# Substitutions in a nanobody against an aldehyde-activating protein

The starting design was a 120-residue nanobody modelled against an aldehyde-activating protein from Erythrobacteraceae, or possibly one domain of it. Every structure and binding outcome here was computed, and none was measured.

Target: MSYRSTCHCGTISATVSGDLPAEAMTCNCSICRRKGTVLHFVSSDEAALDAPTDKLGDYTFNKDAIHHHFCMVCGCTPFATGTDPQGNEMVAVNLRCVPECDLDQLKLTTVDGASF

Starting nanobody: QVQLQESGGGLVQAGGSLRLSCAASGSTSGILIMGWYRQAPGKEREFVAGIFWFGGTNYADSVKGRFTISRDNDTVYLQMNSLKPEDTAVYYCAAGRSGGGFDEGYFQYWGQGTQVTVSS

Modelled complex:
């Protein structure tokens, strides 16, 4: 089983191993509230990224190891990448960019990120 | 495999505090969520607190403002203040390799549990 998170134009995407998620995180931090992302986290070995280097945007702030990616053609944000303090790499999948995902059926967990 | 070992449970009077610890060992790379569940006799196991790999947290409404989850490398803590008799339960540490929240089904690894008893 796998699913794909894609930008609108199709230029960047992530293919994720496993079943379609039933649960996602939202965050009230400054960037997440602006983007409206609905995130599900997987280890990086569970996701294959297909993103031409010259079309993959990368925004970081506050010295965090989180890379907020975006499509440089259409602006959508199908995924972010990050590294935990132990050096483990993970992918945050934006379920808004997964066409099969029924966003209204997701169980949402809101994280208070205003202090990040 | 990941092994989880809780400690710090015990008997405490209402209004008191306890700090639970949970040490994860084994193949701990790729753990993205950790948390605490609890189960009182005759009740279903319920969510208490969770922490994501990046440090973001969420709490059950019944413990907000009284309990604090934190993480230091492979050890997660639950600081429990202003304890009430209704907090009496077995507390379970849990960990998972993927998730967008702390639903019980996303936790793959569970500790044996530690008893917390709050007397009135």
């Amino acid at each position: 089983m796998s699913y794909r998170s894609t930008c609108h134009c199709g230029t960047i995407s992530a293919t994720v191993s496993g079943d379609l998620p039933a649960e996602a995180m939202t965050c009230n931090c400054s960037i997440c509230r602006r983007k409206g992302t609905v995130l599900h986290f997987v280890s990086s070995d569970e996701a294959a990224l297909d993103a031409p280097t010259d079309k993959l945007g990368d925004y970081t702030f506050n010295k965090d190891a989180i890379h907020h990616h975006f499509c440089m053609v259409c602006g959508c944000t199908p995924f972010a990448t990050g590294t935990d303090p132990q050096g483990n790499e993970m992918v945050a999948v934006n379920l808004r960019c997964v066409p099969e995902c029924d966003l209204d059926q997701l169980k949402l967990t809101t994280v208070d990120g205003a202090s990040f | 495999q990941v092994q989880l070992q809780e400690s710090g449970g015990g008997l405490v009077q209402a209004g008191g505090s306890l700090r639970l610890s949970c040490a994860a060992s084994g193949s701990t790379s790729g753990i993205l969520i950790m948390g605490w569940y609890r189960q009182a006799p005759g009740k279903e196991r319920e969510f208490v607190a969770g922490i994501f790999w990046f440090g973001g947290t969420n709490y059950a409404d019944s413990v907000k403002g009284r309990f604090t989850i934190s993480r230091d490398n492979d050890t997660v803590y639950l600081q429990m203040n202003s304890l009430k008799p209704e907090d009496t339960a077995v507390y379970y540490c849990a960990a998972g390799r993927s998730g967008g929240g702390f639903d019980e089904g996303y936790f793959q690894y569970w500790g044996q549990g530690t008893q917390v008893t709050v007397s009135s």

Numbering runs sequentially along each chain and follows no antibody scheme. The nanobody sat mainly on the target's strands. L32 of CDR1 and the aromatic run F52, W53 and F54 of CDR2 covered a hydrophobic surface formed by target M25, F41, V42, M90, V111 and F116.

CDR3 relied heavily on its main chain. G99 and G100 made backbone-to-backbone hydrogen bonds with target F41 and M25, respectively, and the backbone of G101, F102 and D103 bonded to target E23. Binder D103 also formed a salt bridge with target K107, while binder Y106 lay against target E23 and H40.

## Trial 1: F54I+G55M+Y106N

After F54I+G55M+Y106N, the predicted affinity was far lower than that of the starting design, the current lead. Binder F54 had rested on target M25, F41, V111 and F116, with G55 just grazing the last of these. Binder Y106 had hydrogen-bonded to the backbone of target A22. The variant could not be placed reliably. Lost aromatic surface was a plausible cause, but the substitutions could not be judged separately.

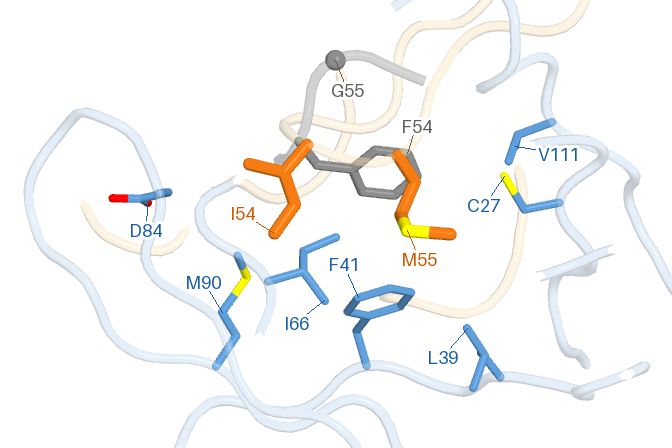
F54I and G55M, with old side chains in gray, new ones in orange, and target residues including F41, M90 and V111 in blue. Each close-up shows one of several predicted models, with close polar atoms joined by dashes; the discussion ignores those that don't recur across predictions.

## Trial 2: G101S

For the binder carrying G101S, the modelled association was strongly disfavored relative to the current lead. The glycine backbone had bonded to target E23, whereas the serine variant had no dependable pose. Since even a small side chain was costly, I suspected that the loop needed either the clearance or the backbone angles that glycine allows.

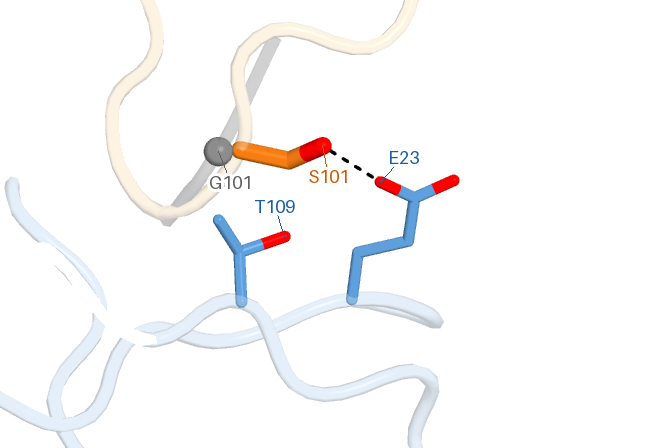
G101S beside target E23 and T109.

## Trial 3: F52I+G99M

For the F52I+G99M variant, binding was expected to be far weaker than the current lead's. Binder F52 had touched target M25, F41 and V111, and binder G99 had paired with the backbone of target F41. No convincing complex emerged. Isoleucine may have fitted worse than a flat ring, or methionine may have obstructed the main-chain pairing.

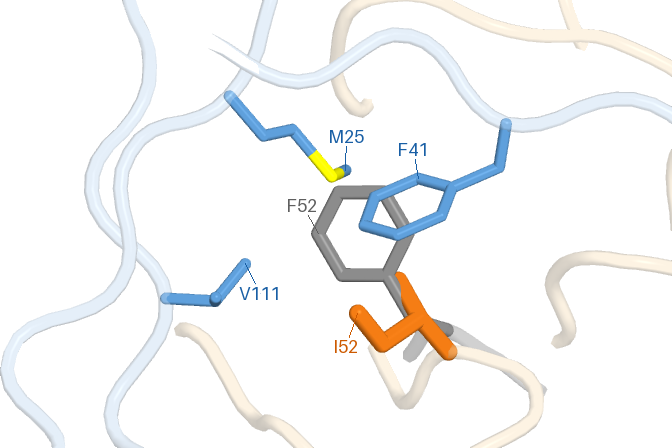
F52I among target M25, F41 and V111.

## Trial 4: G56T+G101H

G56T+G101H, compared with the current lead, was predicted to reduce affinity sharply. Binder G56 had only brushed target V111 and F116, while binder G101 had bonded to target E23. The variant's placement was uncertain. The result was consistent with a need for glycine at 101, although the threonine could have contributed.

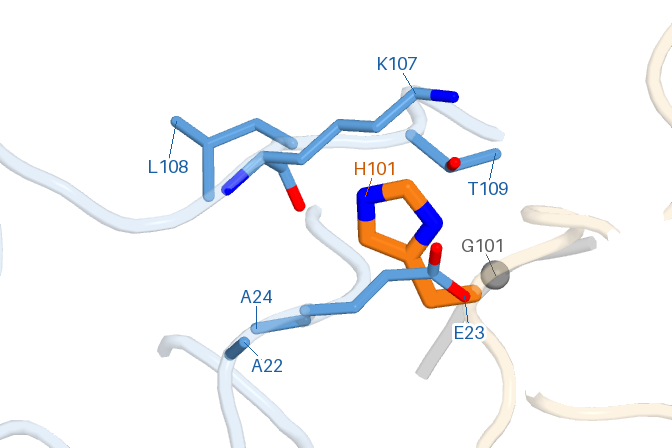
G101H laid onto the earlier design's pose, near target E23, K107 and T109.

## Trial 5: L32F+W53F

After L32F+W53F, the computed affinity was far below the current lead's. Binder L32 and W53 had shared target F41 and M90, and the tryptophan had also reached target G82, T83 and D84. Both replacements were hydrophobic, yet no trustworthy pose remained. Shape therefore seemed to matter here, though either substitution could have been responsible.

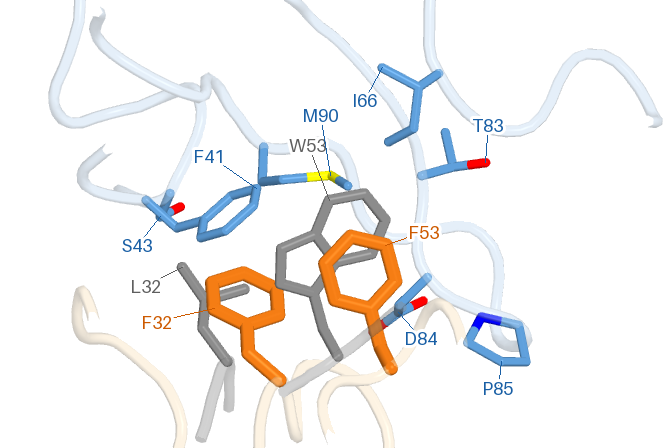
W53F and L32F around target F41, D84 and M90.

## Trial 6: G30P+L32F+T57S

For the binder carrying G30P+L32F+T57S, the predicted association was heavily disfavored relative to the current lead. Binder G30 had scarcely met target N88, whereas proline lay against target S43, N88 and M90. Binder F32 kept target F41 and M90 but lost V42, and position 57 stayed peripheral.

Elsewhere, binder W53 lost target G82 and D84, and binder G101 lost its bond to target E23. The added bulk in CDR1 may have shifted the other loops.

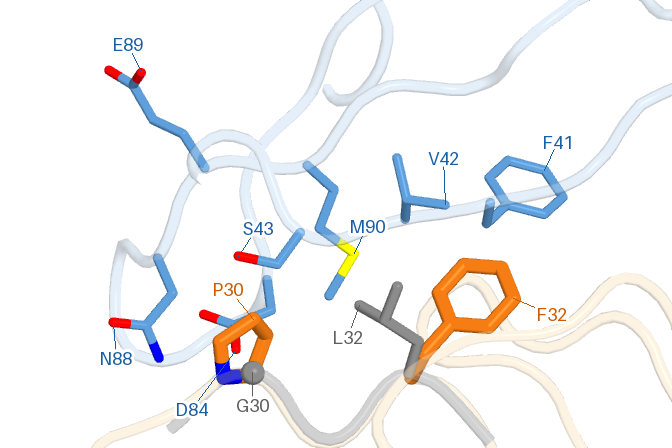
L32F and G30P near target F41, V42, S43, N88 and M90.

## Trial 7: S29P

For the S29P variant, binding was expected to be stronger than the current lead's, and the substitution was carried forward. The serine had made only glancing contact with target N88, and the proline made no persistent contact at all.

The gains appeared in CDR3, where R97 formed salt bridges with D45 and E46 on a target helix. Binder W53, meanwhile, lost target G82. Proline restricts the backbone, so it may have settled CDR1 in a shape that indirectly helped the arginine reach those acids.

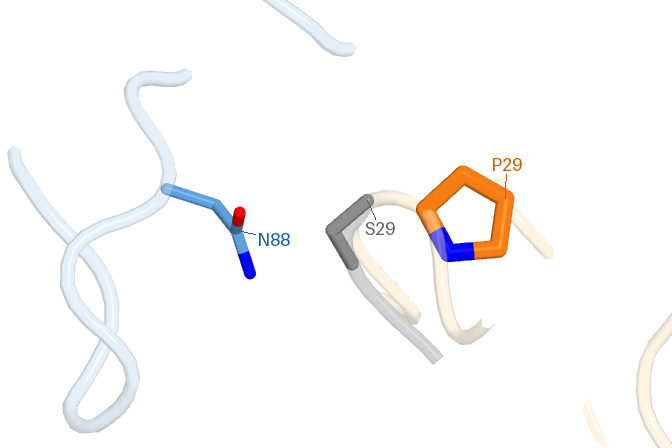
S29P with target N88.

## Trial 8: G99S+F102Y

G99S+F102Y was predicted to reduce affinity greatly compared with the current lead, now the S29P design. Binder G99 had paired with the backbone of target F41. Binder F102 had leaned on target T109 and bonded through its backbone to target E23. The variant found no reliable position, so I could not tell whether a side chain at 99 or a hydroxyl at 102 mattered more.

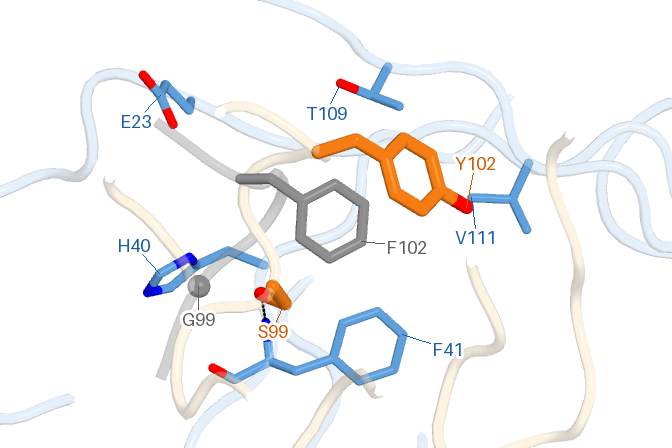
G99S and F102Y near target E23, H40, F41 and T109.

## Trial 9: W53Y+G99L+Y106V

After W53Y+G99L+Y106V, the modelled affinity was much lower than the current lead's. In that design, binder W53 touched target F41, I66, D84 and M90, binder G99 paired with target F41, and binder Y106 covered target E23 and H40. With all these sites altered, no credible pose was left. Replacing G99 was a recurring suspect, but it had not been tested alone.

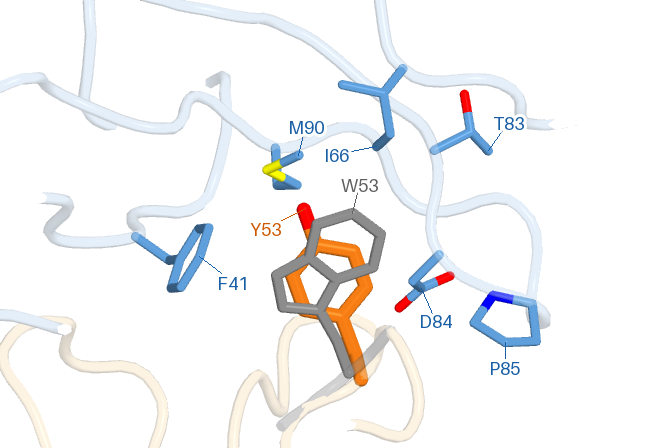
W53Y laid onto the earlier design's pose, among target F41, I66, D84 and M90.

## Trial 10: N58L+G99N+G101H

For the binder carrying N58L+G99N+G101H, the computed association was strongly disfavored relative to the current lead. Binder N58 had rested on target T109. In CDR3, G99 had bonded to target F41, and G101 had lightly touched target E23 and T109. The new complex was too uncertain to read. Even asparagine, which can adopt some of glycine's unusual backbone angles, may have been too large for this close approach.

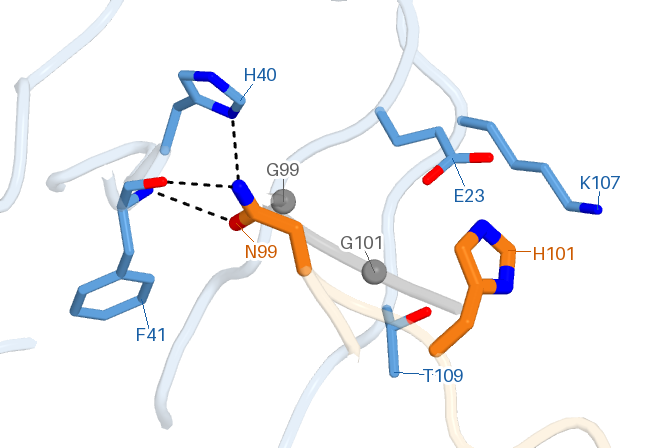
G99N and G101H near target E23, F41 and T109.

## Trial 11: F54Y

For the F54Y variant, the expected binding was far weaker than the current lead's. The phenylalanine had sat among target M25, F41, V111 and F116, all nonpolar. Adding just a hydroxyl left no well-defined pose. The likeliest reading was that this site offered it either no room or no hydrogen-bond partner to repay the loss of water.

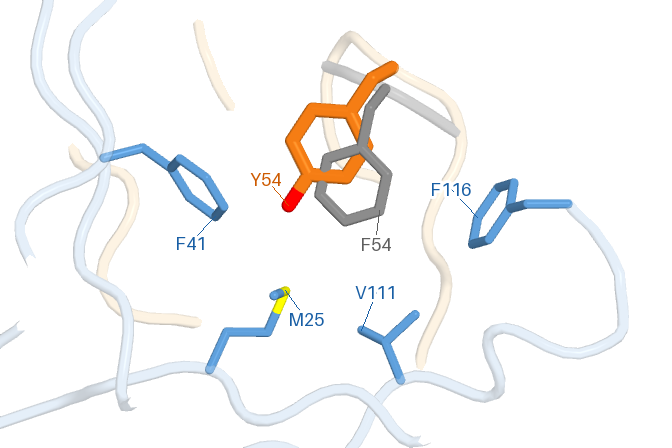
F54Y laid onto the earlier design's pose, with target M25, F41, V111 and F116.

## Trial 12: W53T

W53T, compared with the current lead, was predicted to reduce affinity severely. The indole had spanned target F41, I66, D84 and M90, and the threonine variant could not be positioned with any assurance. A short, partly polar side chain probably could not cover that surface.

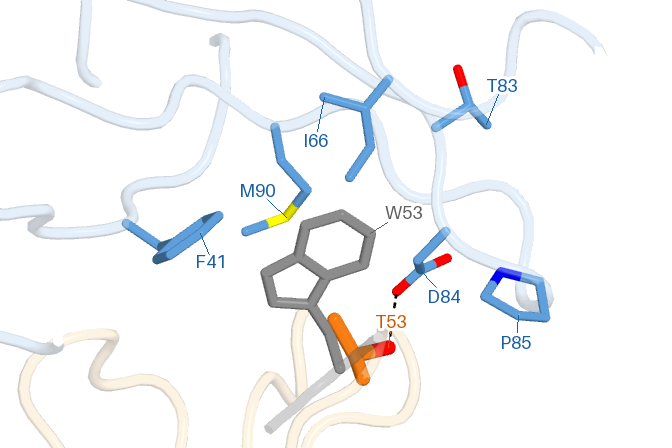
W53T facing target F41, I66, D84 and M90.

## Trial 13: W53F+N58D+D103L

After W53F+N58D+D103L, the predicted affinity was higher, and all three substitutions joined S29P in the current lead. Binder F53 kept target F41, D84 and M90, giving up I66. Binder D58 rested on target T109, as the asparagine had.

Binder D103 had paired with target K107 at the price of sitting near the like charge of target E23. Leucine gave up that salt bridge but removed the repulsion, lay against target A22, E23 and K107, and kept the backbone bond to E23. Binder R97 also gained a hydrogen bond to target S43, and the binder's G100 backbone gained one to target E23. Charge relief was an attractive explanation, although this trial did not isolate it.

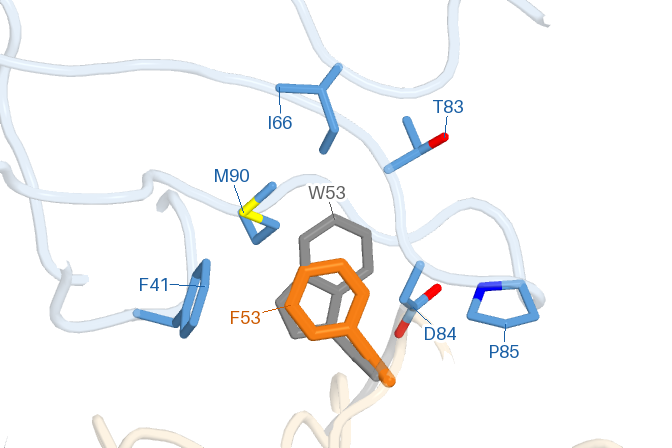
W53F facing target F41, I66, D84 and M90.

## Trial 14: L103E

For the binder carrying L103E, the modelled association was strongly disfavored relative to the current lead. Glutamate restored the salt bridge with target K107, but it lost leucine's contact with target A22 and put negative charge back beside target E23. The hydrogen bonds just gained by binder R97 and G100 disappeared.

This single substitution showed that the predictions preferred leucine to glutamate here. I inferred that the salt bridge did not repay the cost of bringing the carboxylates together.

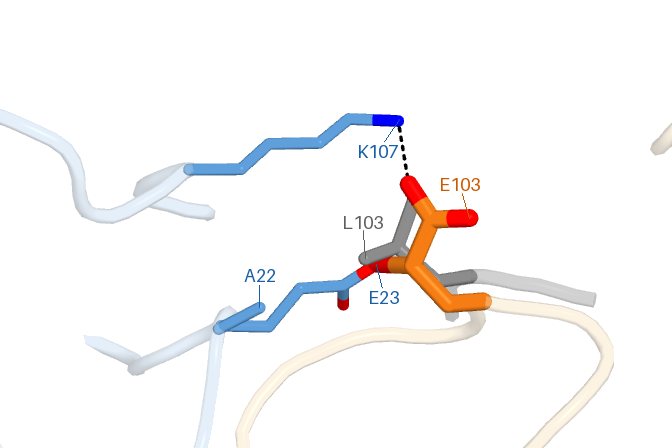
L103E beside target A22, E23 and K107.

## Trial 15: F53L

For the F53L variant, binding was expected to be much weaker than the current lead's. The ring had lain against target F41, D84 and M90, and leucine gave no dependable complex. Together with W53T, this suggested that the position needed the reach or flat face of an aromatic ring, beyond simple hydrophobicity.

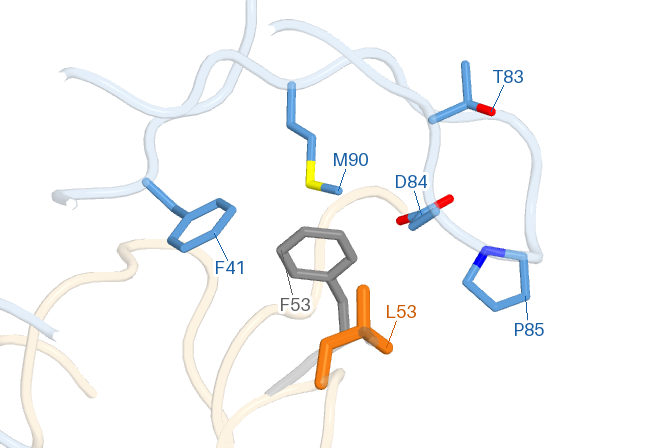
F53L near target F41, D84 and M90.

## Trial 16: L32F

L32F, compared with the current lead, was predicted to reduce affinity. Leucine had touched target F41, V42 and M90. Phenylalanine kept the latter two but exchanged F41 for S43, and binder R97 lost a hydrogen bond to that same target serine. The larger ring may have crowded this edge of the interface. Both earlier variants containing L32F had also fared badly, and here it was unfavorable by itself.

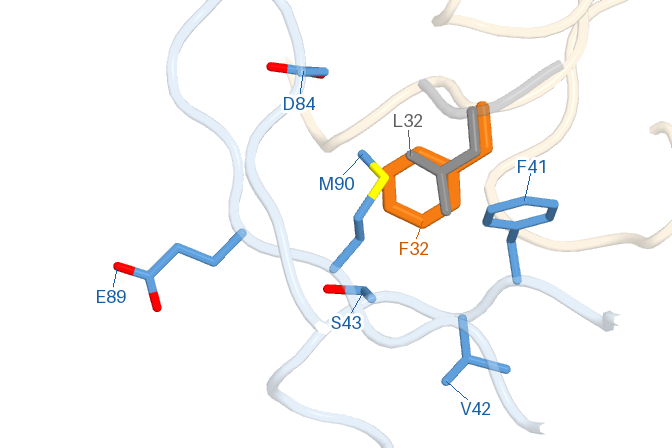
L32F among target F41, V42, S43 and M90.

## Trial 17: G96A+Y106S

After G96A+Y106S, the computed affinity was higher, and both substitutions were carried into the current lead. Binder position 96 had no lasting target contact before or after. Binder Y106 had covered target E23 and H40 and bonded to the backbone of target A22, whereas serine hydrogen-bonded to E23.

Framework N73 gained packing against target Q86, but binder G100 and G101 lost backbone bonds to target E23. These contacts did not clearly explain the gain. Alanine may have steadied the base of CDR3, or the serine hydroxyl may have suited the target's glutamate better.

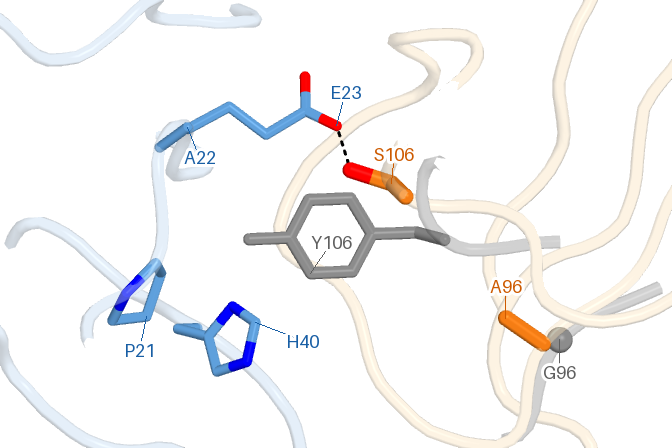
Y106S and G96A with target P21, A22, E23 and H40.

## Trial 18: F52I+S98I

For the binder carrying F52I+S98I, the predicted association was strongly disfavored relative to the current lead. Binder I52 kept target M25 and F41 but lost V111, and position 98 moved from target V42 to H40.

New backbone pairings joined binder T57 to target D112 and binder G100 to target A24, and binder F102 reached target M25. However, binder F54 lost target M25, binder G30 lost its bond to target S43, and binder N73 left target Q86. The interface appeared to have slipped into a less favorable fit, through either substitution or both.

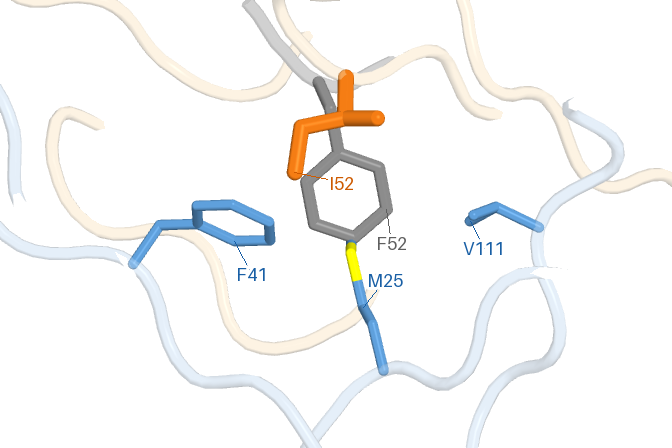
F52I against target M25, F41 and V111.

## The final design and what the target favors

The best design came from trial 17 and carried S29P+W53F+N58D+G96A+D103L+Y106S. It was predicted to bind far better than the starting design, and its interface was modelled with confidence.

Final nanobody: QVQLQESGGGLVQAGGSLRLSCAASGSTPGILIMGWYRQAPGKEREFVAGIFFFGGTDYADSVKGRFTISRDNDTVYLQMNSLKPEDTAVYYCAAARSGGGFLEGSFQYWGQGTQVTVSS

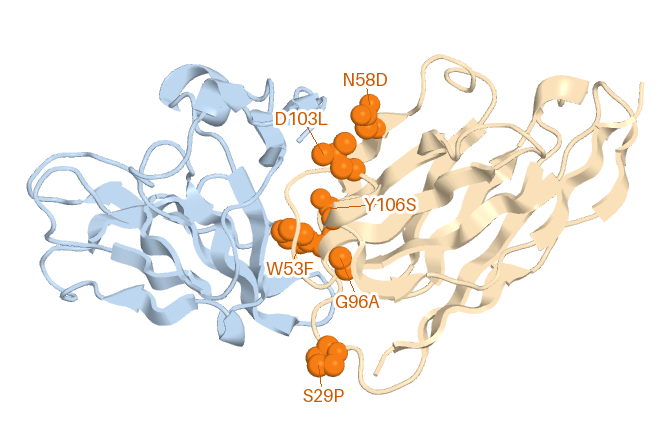
The whole final complex, with the target in pale blue, the binder in pale orange, and side chains that differ from the start as orange spheres.

The predictions favored a closely fitted nonpolar cover for the target surface around M25, F41, M90 and V111. On the binder, that meant leucine at 32, phenylalanine at 52 and 54, and phenylalanine or tryptophan at 53. A larger ring at 32, a hydroxyl at 54, and leucine or threonine at 53 were each unfavorable alone. The case for F52 rested on combined substitutions.

In CDR3, they favored keeping glycines 99 to 101, where the loop paired with the backbone of target F41 and M25. Only G101 was tested alone. Every variant replacing G99 fared badly but carried other substitutions, and G100 was never varied.

Around target E23, the predictions favored neutral partners, namely the binder's backbone, leucine at 103 and, together with A96, serine at 106. An acid at 103 was best avoided despite its salt bridge to target K107. Charge seemed better placed at binder R97, which engaged target D45 and E46 once proline occupied binder position 29.